# Minibinder design against a PaaI family thioesterase from Evansella

Target sequence: MNQTFKANELVTVVTENRKPPNCDITLNIQPVKAENGIAEAVWQVDEKFINGVGVAMGGYVASAADITMAYAVSSLLESSESFFSINLQTTFHKPVAVGEAVVEAKVEKKGRKVAYLIAEVKQNGKLAATVHSSVMIINNEE

Starting binder: SNRREGKTPGQMQAEYNAFLDELRDIYNSLGPEGQRKFGEAARDIKTAWLMYEDWTDAEIEAALRQ

A model of the two together, with the target as the first chain:
């Protein structure tokens, strides 16, 4: 059974050590910081994420950023607010290999209806991917 | 449910204008790379919001021409 959260309470995976959603478990990624519009996660890239040419499949790299960005936006939400992604604009700079990668996500600007986020995937001190995302903010009390 | 229910065309336009103001504020807050990426996506971002607010296809096309 998947663990589900109010959108503003997703950060409690970090602050209260709550069981994460299934997507985090599946991707083998752990958020370690989620506050003030900034999130950081450690992604243990395991053999199962490696594509047919020997590197992490780009969709998994984008997913690692997407998961981390959810924590970043969650840290700025009011209890009446929810969100969903409009897009994920991913640029792959370097391949990601088996091993540890670090994902950092930041809300660059949040309004009442839309927020803009940038995430970076790094491995071995090198920037592997940059992801830009626009997120729709939903207010359930409007 | 239908999010446009009970709204006049004027109310719908005012909400869209407020949304456009937020997009402008975001654009102006970004550095050059962010401005480029956000600008390239602007039409799709507008379309996503208009669809979420249950505008018809004809209304969306008209709004995007503004």
């Amino acid at each position: 059974m998947n663990q589900t959260f109010k959108a503003n309470e997703l950060v409690t995976v970090v602050t209260e050590n709550r069981k994460p959603p299934n997507c985090d478990i599946t991707l083998n990624i752990q958020p370690v910081k989620a506050e003030n519009g900034i999130a950081e996660a450690v992604w243990q890239v395991d053999e199962k994420f490696i594509n047919g040419v020997g590197v992490a499949m780009g969709g998994y790299v984008a997913s690692a950023a997407d998961i981390t960005m959810a924590y970043a936006v969650s840290s700025l939400l009011e209890s009446s607010e929810s969100f969903f992604s409009i897009n994920l604009q991913t640029t792959f700079h370097k391949p990601v290999a088996v091993g540890e990668a670090v994902v950092e996500a930041k809300v660059e600007k949040k309004g009442r209806k839309v927020a803009y986020l940038i995430a970076e995937v790094k491995q071995n001190g090198k920037l592997a991917a940059t992801v830009h995302s626009s997120v729709m903010i939903i207010n359930n009390e409007e | 449910s239908n999010r446009r229910e009970g709204k006049t065309p004027g109310q719908m336009q005012a909400e869209y204008n407020a949304f456009l103001d937020e997009l402008r504020d975001i654009y102006n807050s970004l550095g050059p790379e962010g401005q480029r990426k956000f600008g390239e996506a602007a039409r799709d971002i507008k379309t996503a919001w208009l669809m979420y607010e249950d505008w018809t296809d004809a209304e969306i096309e008209a709004a995007l021409r503004q």

Every structure and outcome here came from a prediction model, and nothing was measured in the lab.

## E15D + E22Q

With E15D + E22Q, the design was expected to be a weaker binder. Both swaps were in helix 1, where Asp15, like Glu15, only grazed the target's Lys113. Glu22 had hydrogen-bonded to the backbone of the target's Arg112, Lys113 and Val114, and Gln22 lost the Val114 bond. A neutral amide may suit this loop less well than a carboxylate.

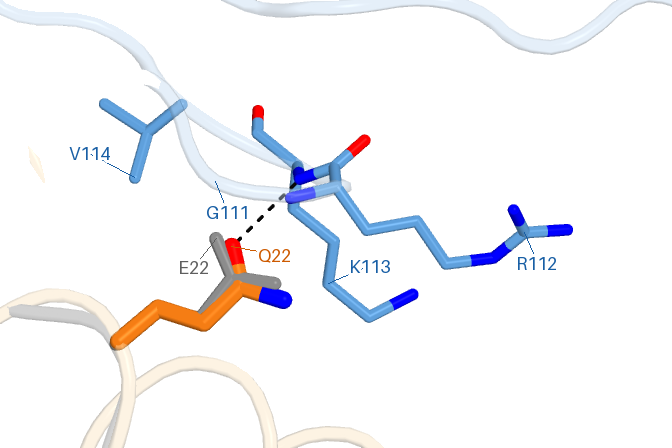
E22Q beside the target's Gly111, Arg112, Lys113 and Val114, with the old side chain gray, the new one orange and target residues blue. Dashes in these pictures mark polar contacts in a single prediction; the text goes by what most predictions agree on, which may be fewer bonds.

## F19I + L23A

F19I + L23A was expected to hurt badly. In helix 1, Phe19 had rested against the target's Lys113 and Leu23 against its Val114. With both side chains smaller, the model could not place the binder reliably, possibly because too little nonpolar surface remained.

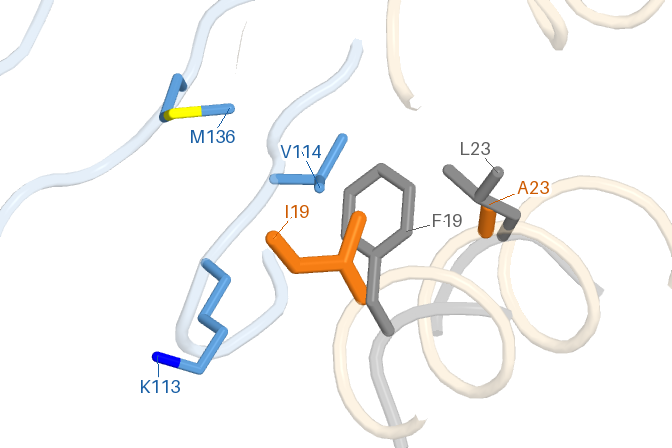
F19I + L23A near the target's Lys113, Val114 and Met136.

## F19Q + K37S

F19Q + K37S made the design less likely to bind, by the model. Gln19 still lay against the target's Lys113. In helix 2, Lys37 had reached the target's Gln89, Thr91 and His132, whereas the short Ser37 hydrogen-bonded to Gln89 and Tyr116 and missed the others. The binder's Ile26 also left Tyr116, so thinner coverage of these strands may have contributed.

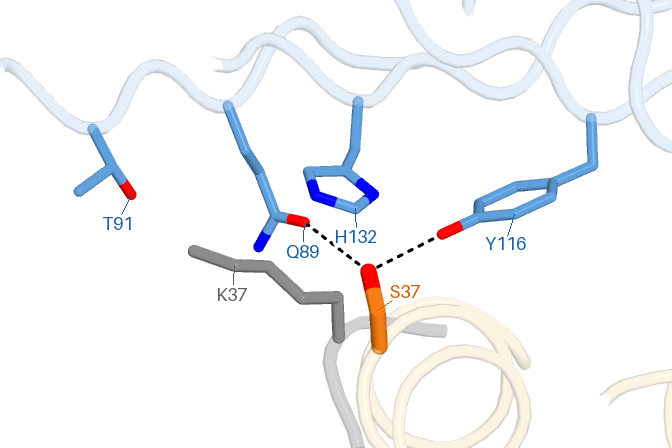
K37S with the target's Gln89, Thr91, Tyr116 and His132.

## F19Q + F38D

The F19Q + F38D variant was far less likely to bind, by the model. No dependable binding arrangement emerged. Since Gln19 had allowed one in the previous variant, suspicion fell on Asp38, which put a charge where a phenyl ring in helix 2 had met the target's Tyr116.

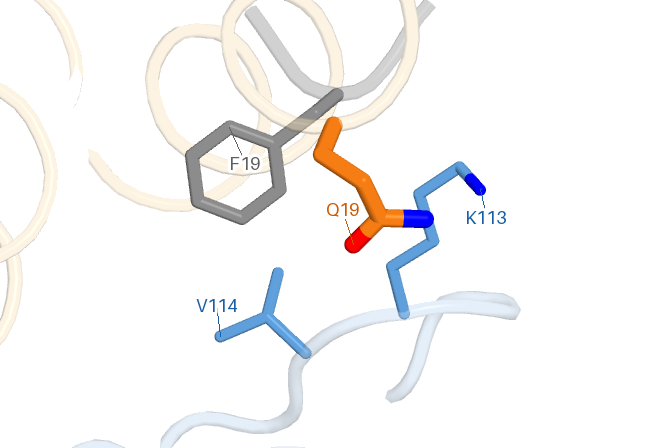
F19Q near the target's Lys113 and Val114, with the variant laid onto the earlier design's pose.

## E15K + E22F

E15K + E22F was expected to give a much weaker binder. The binder's position became uncertain. Glu15 had hardly met the target, so the likelier cause was Phe22, whose ring could not replace Glu22's hydrogen bonds to the target's backbone.

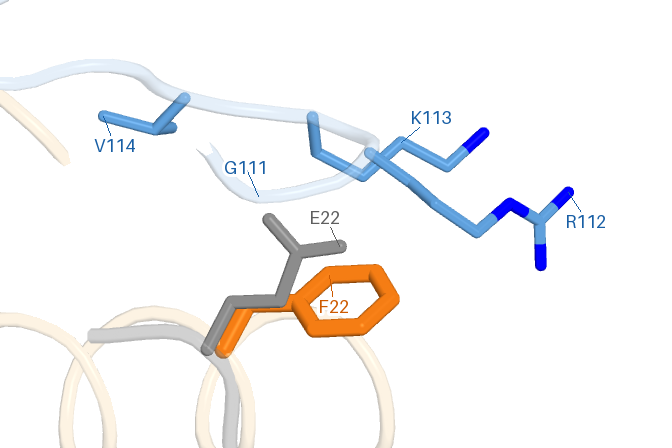
E22F by the target's Gly111, Arg112, Lys113 and Val114.

## L30W + K37T

Together, L30W + K37T were expected to hurt a great deal. The model found no convincing complex. Leu30, in the loop between the helices, had leaned on the target's Tyr116, and tryptophan may have crowded that spot. Alternatively, threonine may have been too short to span the target's Gln89 and His132 as Lys37 had.

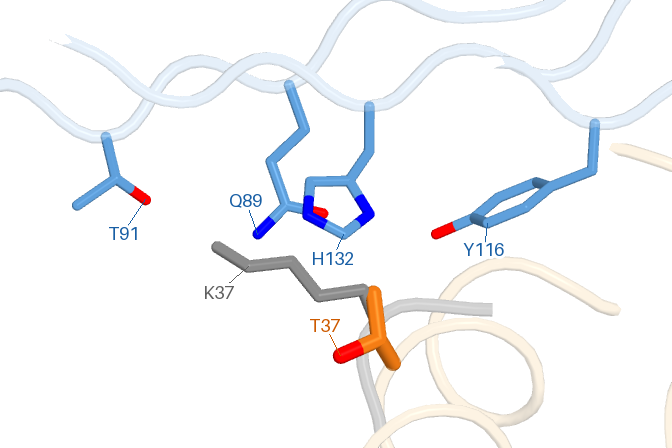
K37T with the target's Gln89, Thr91, Tyr116 and His132.

## W49Y + Y52E

W49Y + Y52E was expected to help, and the variant became the current lead. In helix 2, Trp49 had covered the target's Met136, while Tyr49 lay along its Lys113. Glu52 kept Tyr52's contact with the target's Ile138 but gave up Phe84 and Met136.

Elsewhere, the binder's Glu53 gained a salt bridge to Lys113 and its Glu33 met the target's His132, though its Ile26 left Tyr116. A better fit to the basic loop may have outweighed the lost nonpolar contact, but neither swap was tested alone.

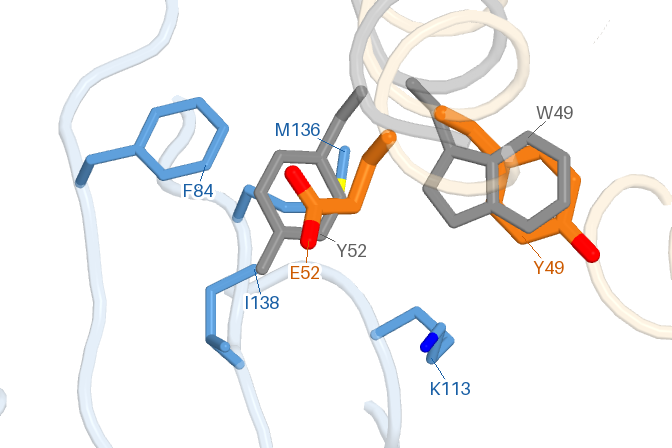
W49Y + Y52E among the target's Phe84, Lys113, Met136 and Ile138.

## I26Y + E40L

I26Y + E40L left the design far less likely to bind than the current lead, by the model. Tyr26, in helix 1, kept Ile26's contacts with the target's Lys109 and Val114 and added backbone hydrogen bonds to Gly111 and Val114. However, the binder's Glu22 lost its bond to the target's Arg112 and its packing against Arg112 and Lys113, suggesting that the larger ring displaced it. Leu40 lost only a faint contact with the target's Gln89.

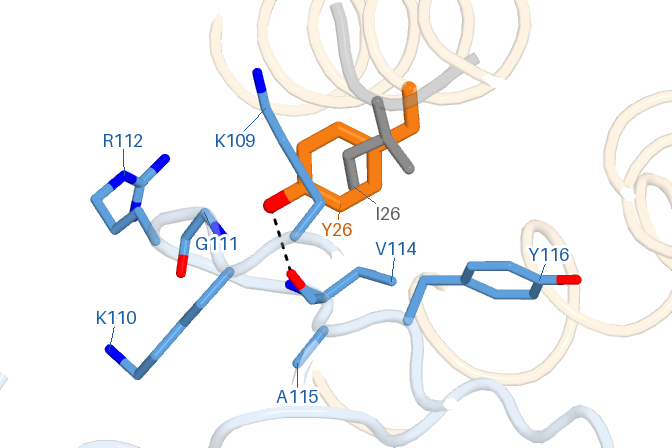
I26Y beside the target's stretch from Lys109 to Tyr116.

## K37H + M51R

The K37H + M51R variant was expected to be a stronger binder and took over as the current lead. Lys37 had lain against the target's Gln89 and His132, bonding to Gln89 through the backbone. His37 hydrogen-bonded to both and nestled against Tyr116 and His132, plausibly because a polar ring suits this mixed polar and aromatic patch. The binder's Ser29 also reached the target's Lys109, and its Phe38 reached Val114. Position 51 had no lasting target contact either way, though an indirect effect remained possible.

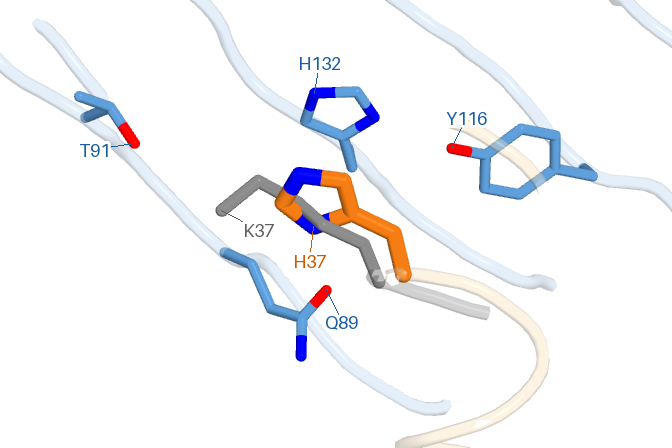
K37H with the target's Gln89, Thr91, Tyr116 and His132.

## E22V + D44I

E22V + D44I was expected to hurt severely. Val22 touched only the target's Gly111 and could make none of Glu22's side-chain hydrogen bonds, the probable main cost. Ile44, like Asp44, just brushed the target's Ile86. The binder's His37 and Phe38 also lost some of their hold on the strands.

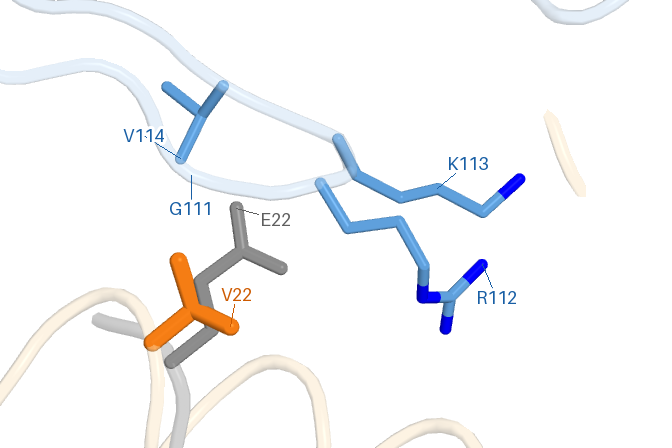
E22V by the target's Gly111, Arg112, Lys113 and Val114.

## I26L + F38Y

I26L + F38Y produced what was expected to be a far weaker binder. Leu26 met the target's Lys109 and Val114 as Ile26 had, while Tyr38 kept Tyr116 but lost Val114. The added hydroxyl may have fitted this nonpolar spot poorly, but the contacts did not explain so large an effect.

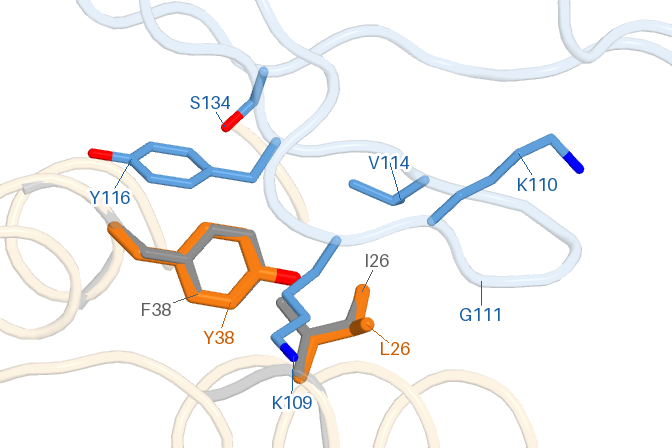
I26L + F38Y near the target's Lys109, Val114, Tyr116 and Ser134.

## G34W + E53Q

With G34W + E53Q, binding was less likely, by the model. Gly34, in helix 2, had only skimmed the target's Tyr116, whereas Trp34 spread over Tyr116, Ile118, Thr130 and His132. The binder's Leu30 also gained the target's Glu108. In exchange, the binder's His37 lost Gln89 and Tyr116, its Phe38 lost Val114, and neutral Gln53 gave up the Lys113 salt bridge. The new surface apparently did not repay those losses.

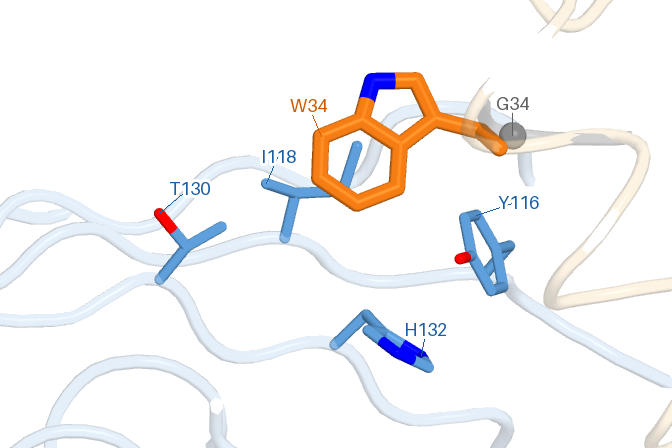
G34W with the target's Tyr116, Ile118, Thr130 and His132.

## R51E + E52Y

R51E + E52Y was expected to make little difference, and the current lead was kept. Position 51 stayed clear of the target. The restored Tyr52 touched the target's Phe84 as well as Ile138, while the binder's Tyr49 slipped off Lys113. This suggested that Glu52 was not essential to the earlier gain.

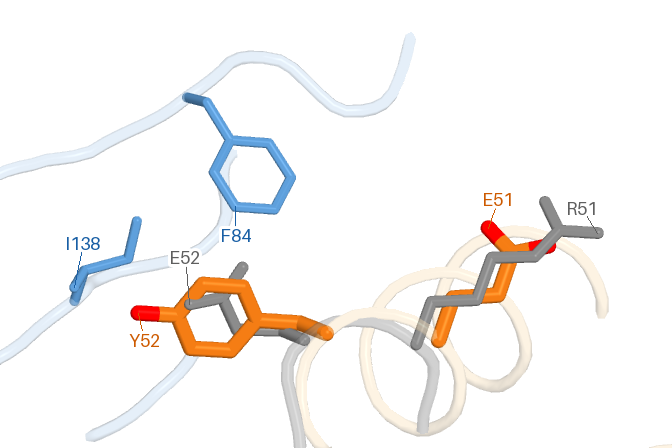
R51E + E52Y, shown with the target's Phe84 and Ile138.

## H37Y + E52D

After H37Y + E52D, the design was about as likely to bind, by the model, so neither swap was adopted. Tyr37 lacked His37's hydrogen bonds but lay against the target's Gln89, Tyr116 and His132, hinting that ring packing could stand in for them. The shorter Asp52 only grazed the target's Phe84, Lys113 and Ile138.

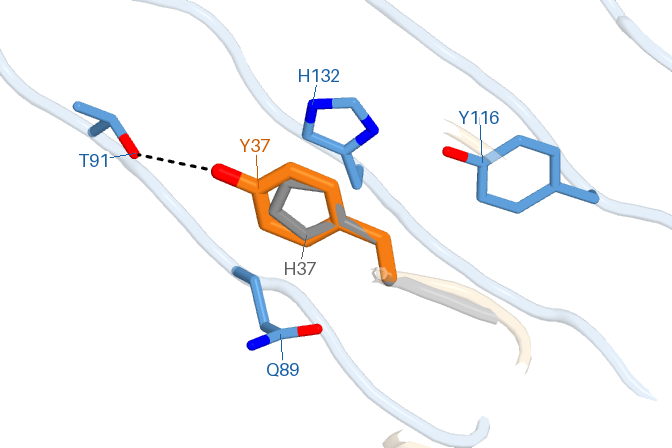
H37Y with the target's Gln89, Thr91, Tyr116 and His132.

## A41I + E52G

A41I + E52G was expected to hurt considerably. In helix 2, Ile41 pressed on the target's Asn87, which Ala41 had scarcely reached, and Gly52 lost Ile138. The binder's His37 came off the target's Tyr116 and its Phe38 off Val114. Extra bulk may have lifted the helix, or glycine may have loosened it.

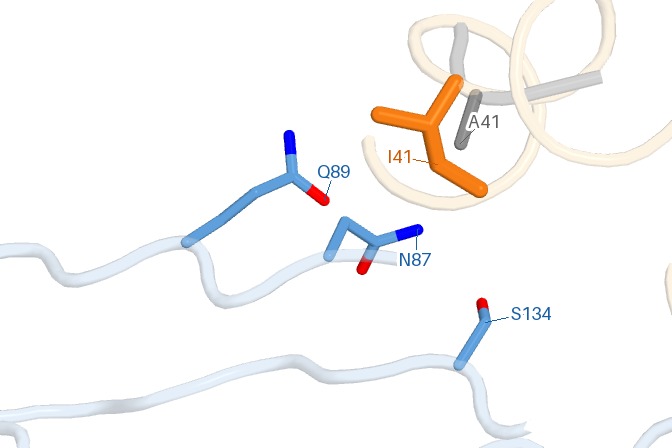
A41I near the target's Asn87, Gln89 and Ser134.

## R3A + E22Q

The R3A + E22Q variant was expected to be a weaker binder. Ala3, in the N-terminal loop, removed a positive charge near the target's Lys113, and Gln22 kept all of Glu22's contacts this time. The contacts therefore did not explain the result, but both Gln22 variants fared worse, consistent with this basic loop preferring a negative charge.

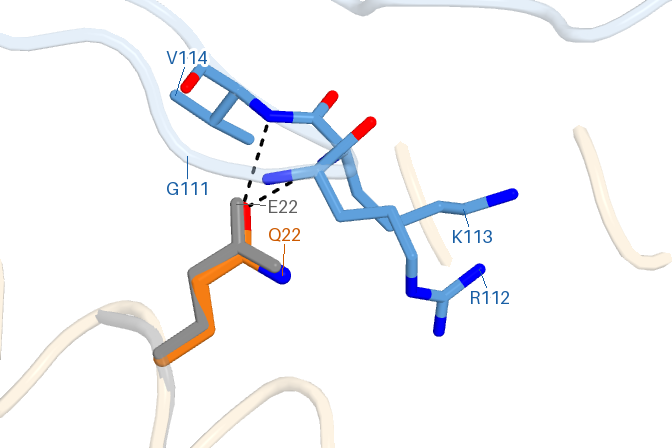
E22Q by the target's Gly111, Arg112, Lys113 and Val114.

## F38L + E52P

F38L + E52P was expected to hurt. Leu38 held the target's Tyr116 but not Val114, and Pro52 lost Ile138. Other contacts shifted: the binder's Leu23 left Val114, its Ser29 left Lys109, its Ile26 gained Tyr116, and its His37 traded packing on Tyr116 for Gln89. Either a smaller side chain at 38 or a proline bending helix 2 could have been responsible.

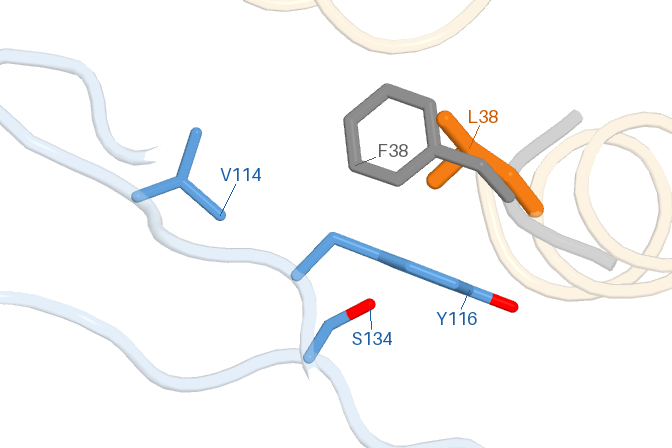
F38L with the target's Val114, Tyr116 and Ser134.

## N2R + A42I

For N2R + A42I, the model expected essentially no change in binding, and the current lead stood. Neither position 2, in the N-terminal loop, nor position 42, in helix 2, held a contact with the target before or after, which probably explained the tolerance.

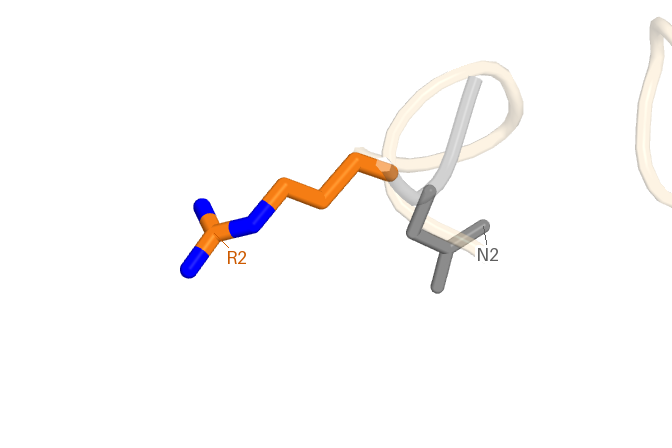
N2R, with no target residue close enough to be drawn.

## R3K + E22R

R3K + E22R made binding much less likely, by the model. Lys3 no longer sat near the target's Lys113, and Arg22 lost all of Glu22's contacts. A positive side chain was probably repelled by the target's Arg112 and Lys113, and it was poorly suited to accept their backbone hydrogen bonds.

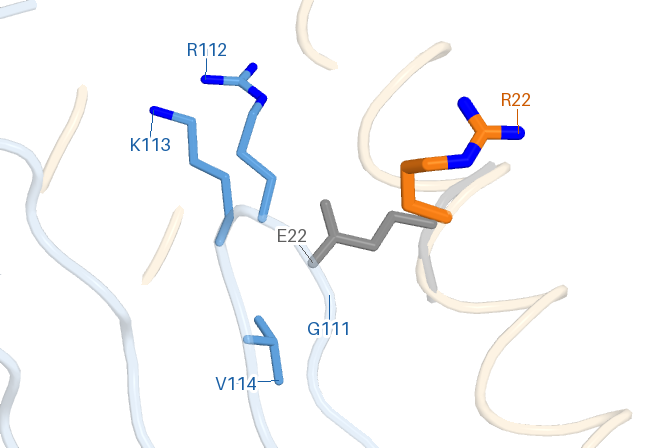
E22R with the target's Gly111, Arg112, Lys113 and Val114.

## Final design

The best design carried K37H + W49Y + M51R + Y52E. It was expected to be a much stronger binder than the starting design, and the model was confident in its interface.

Final sequence: SNRREGKTPGQMQAEYNAFLDELRDIYNSLGPEGQRHFGEAARDIKTAYLREEDWTDAEIEAALRQ

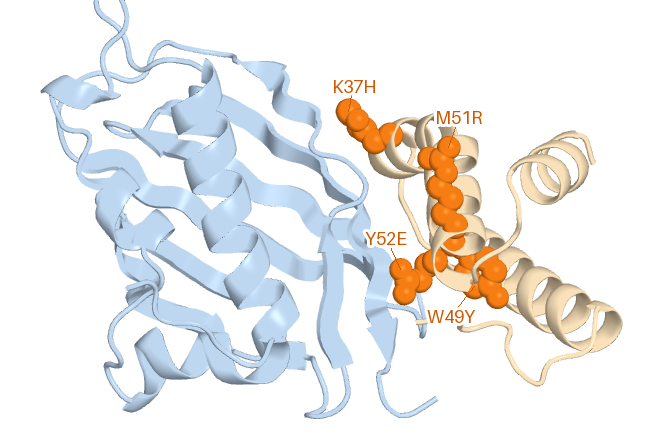
The whole final complex, with the target pale blue, the binder pale orange and side chains that differ from the start as orange spheres.

## What the target wants from a binder

Because swaps came in pairs, preferences at single positions were inferred. The predictions most consistently favored glutamate at binder position 22, hydrogen-bonded to the backbone of the target's Arg112, Lys113 and Val114. Variants with amide, nonpolar or positive replacements all fared worse. The same loop appeared to welcome the binder's Tyr49 and acidic Glu53 beside Lys113.

Over the target's Lys113, Val114 and Tyr116, the predictions favored keeping the nonpolar set of Phe19, Leu23, Ile26, Leu30 and Phe38, with even conservative swaps at 26 and 38 appearing costly. At binder position 37 they favored a ring, histidine or tyrosine, against the target's Gln89, Tyr116 and His132. The binder's Ile45 and Ala48 covered the target's Ile86 but were never varied.

Binder positions 2, 42 and 51 seemed permissive, and 52 accepted glutamate, aspartate or tyrosine. The predictions argued against glycine or proline at 52, short side chains at 37, and added bulk at 26, 30, 34 or 41, where new contacts, when they formed, came with the loss of established ones.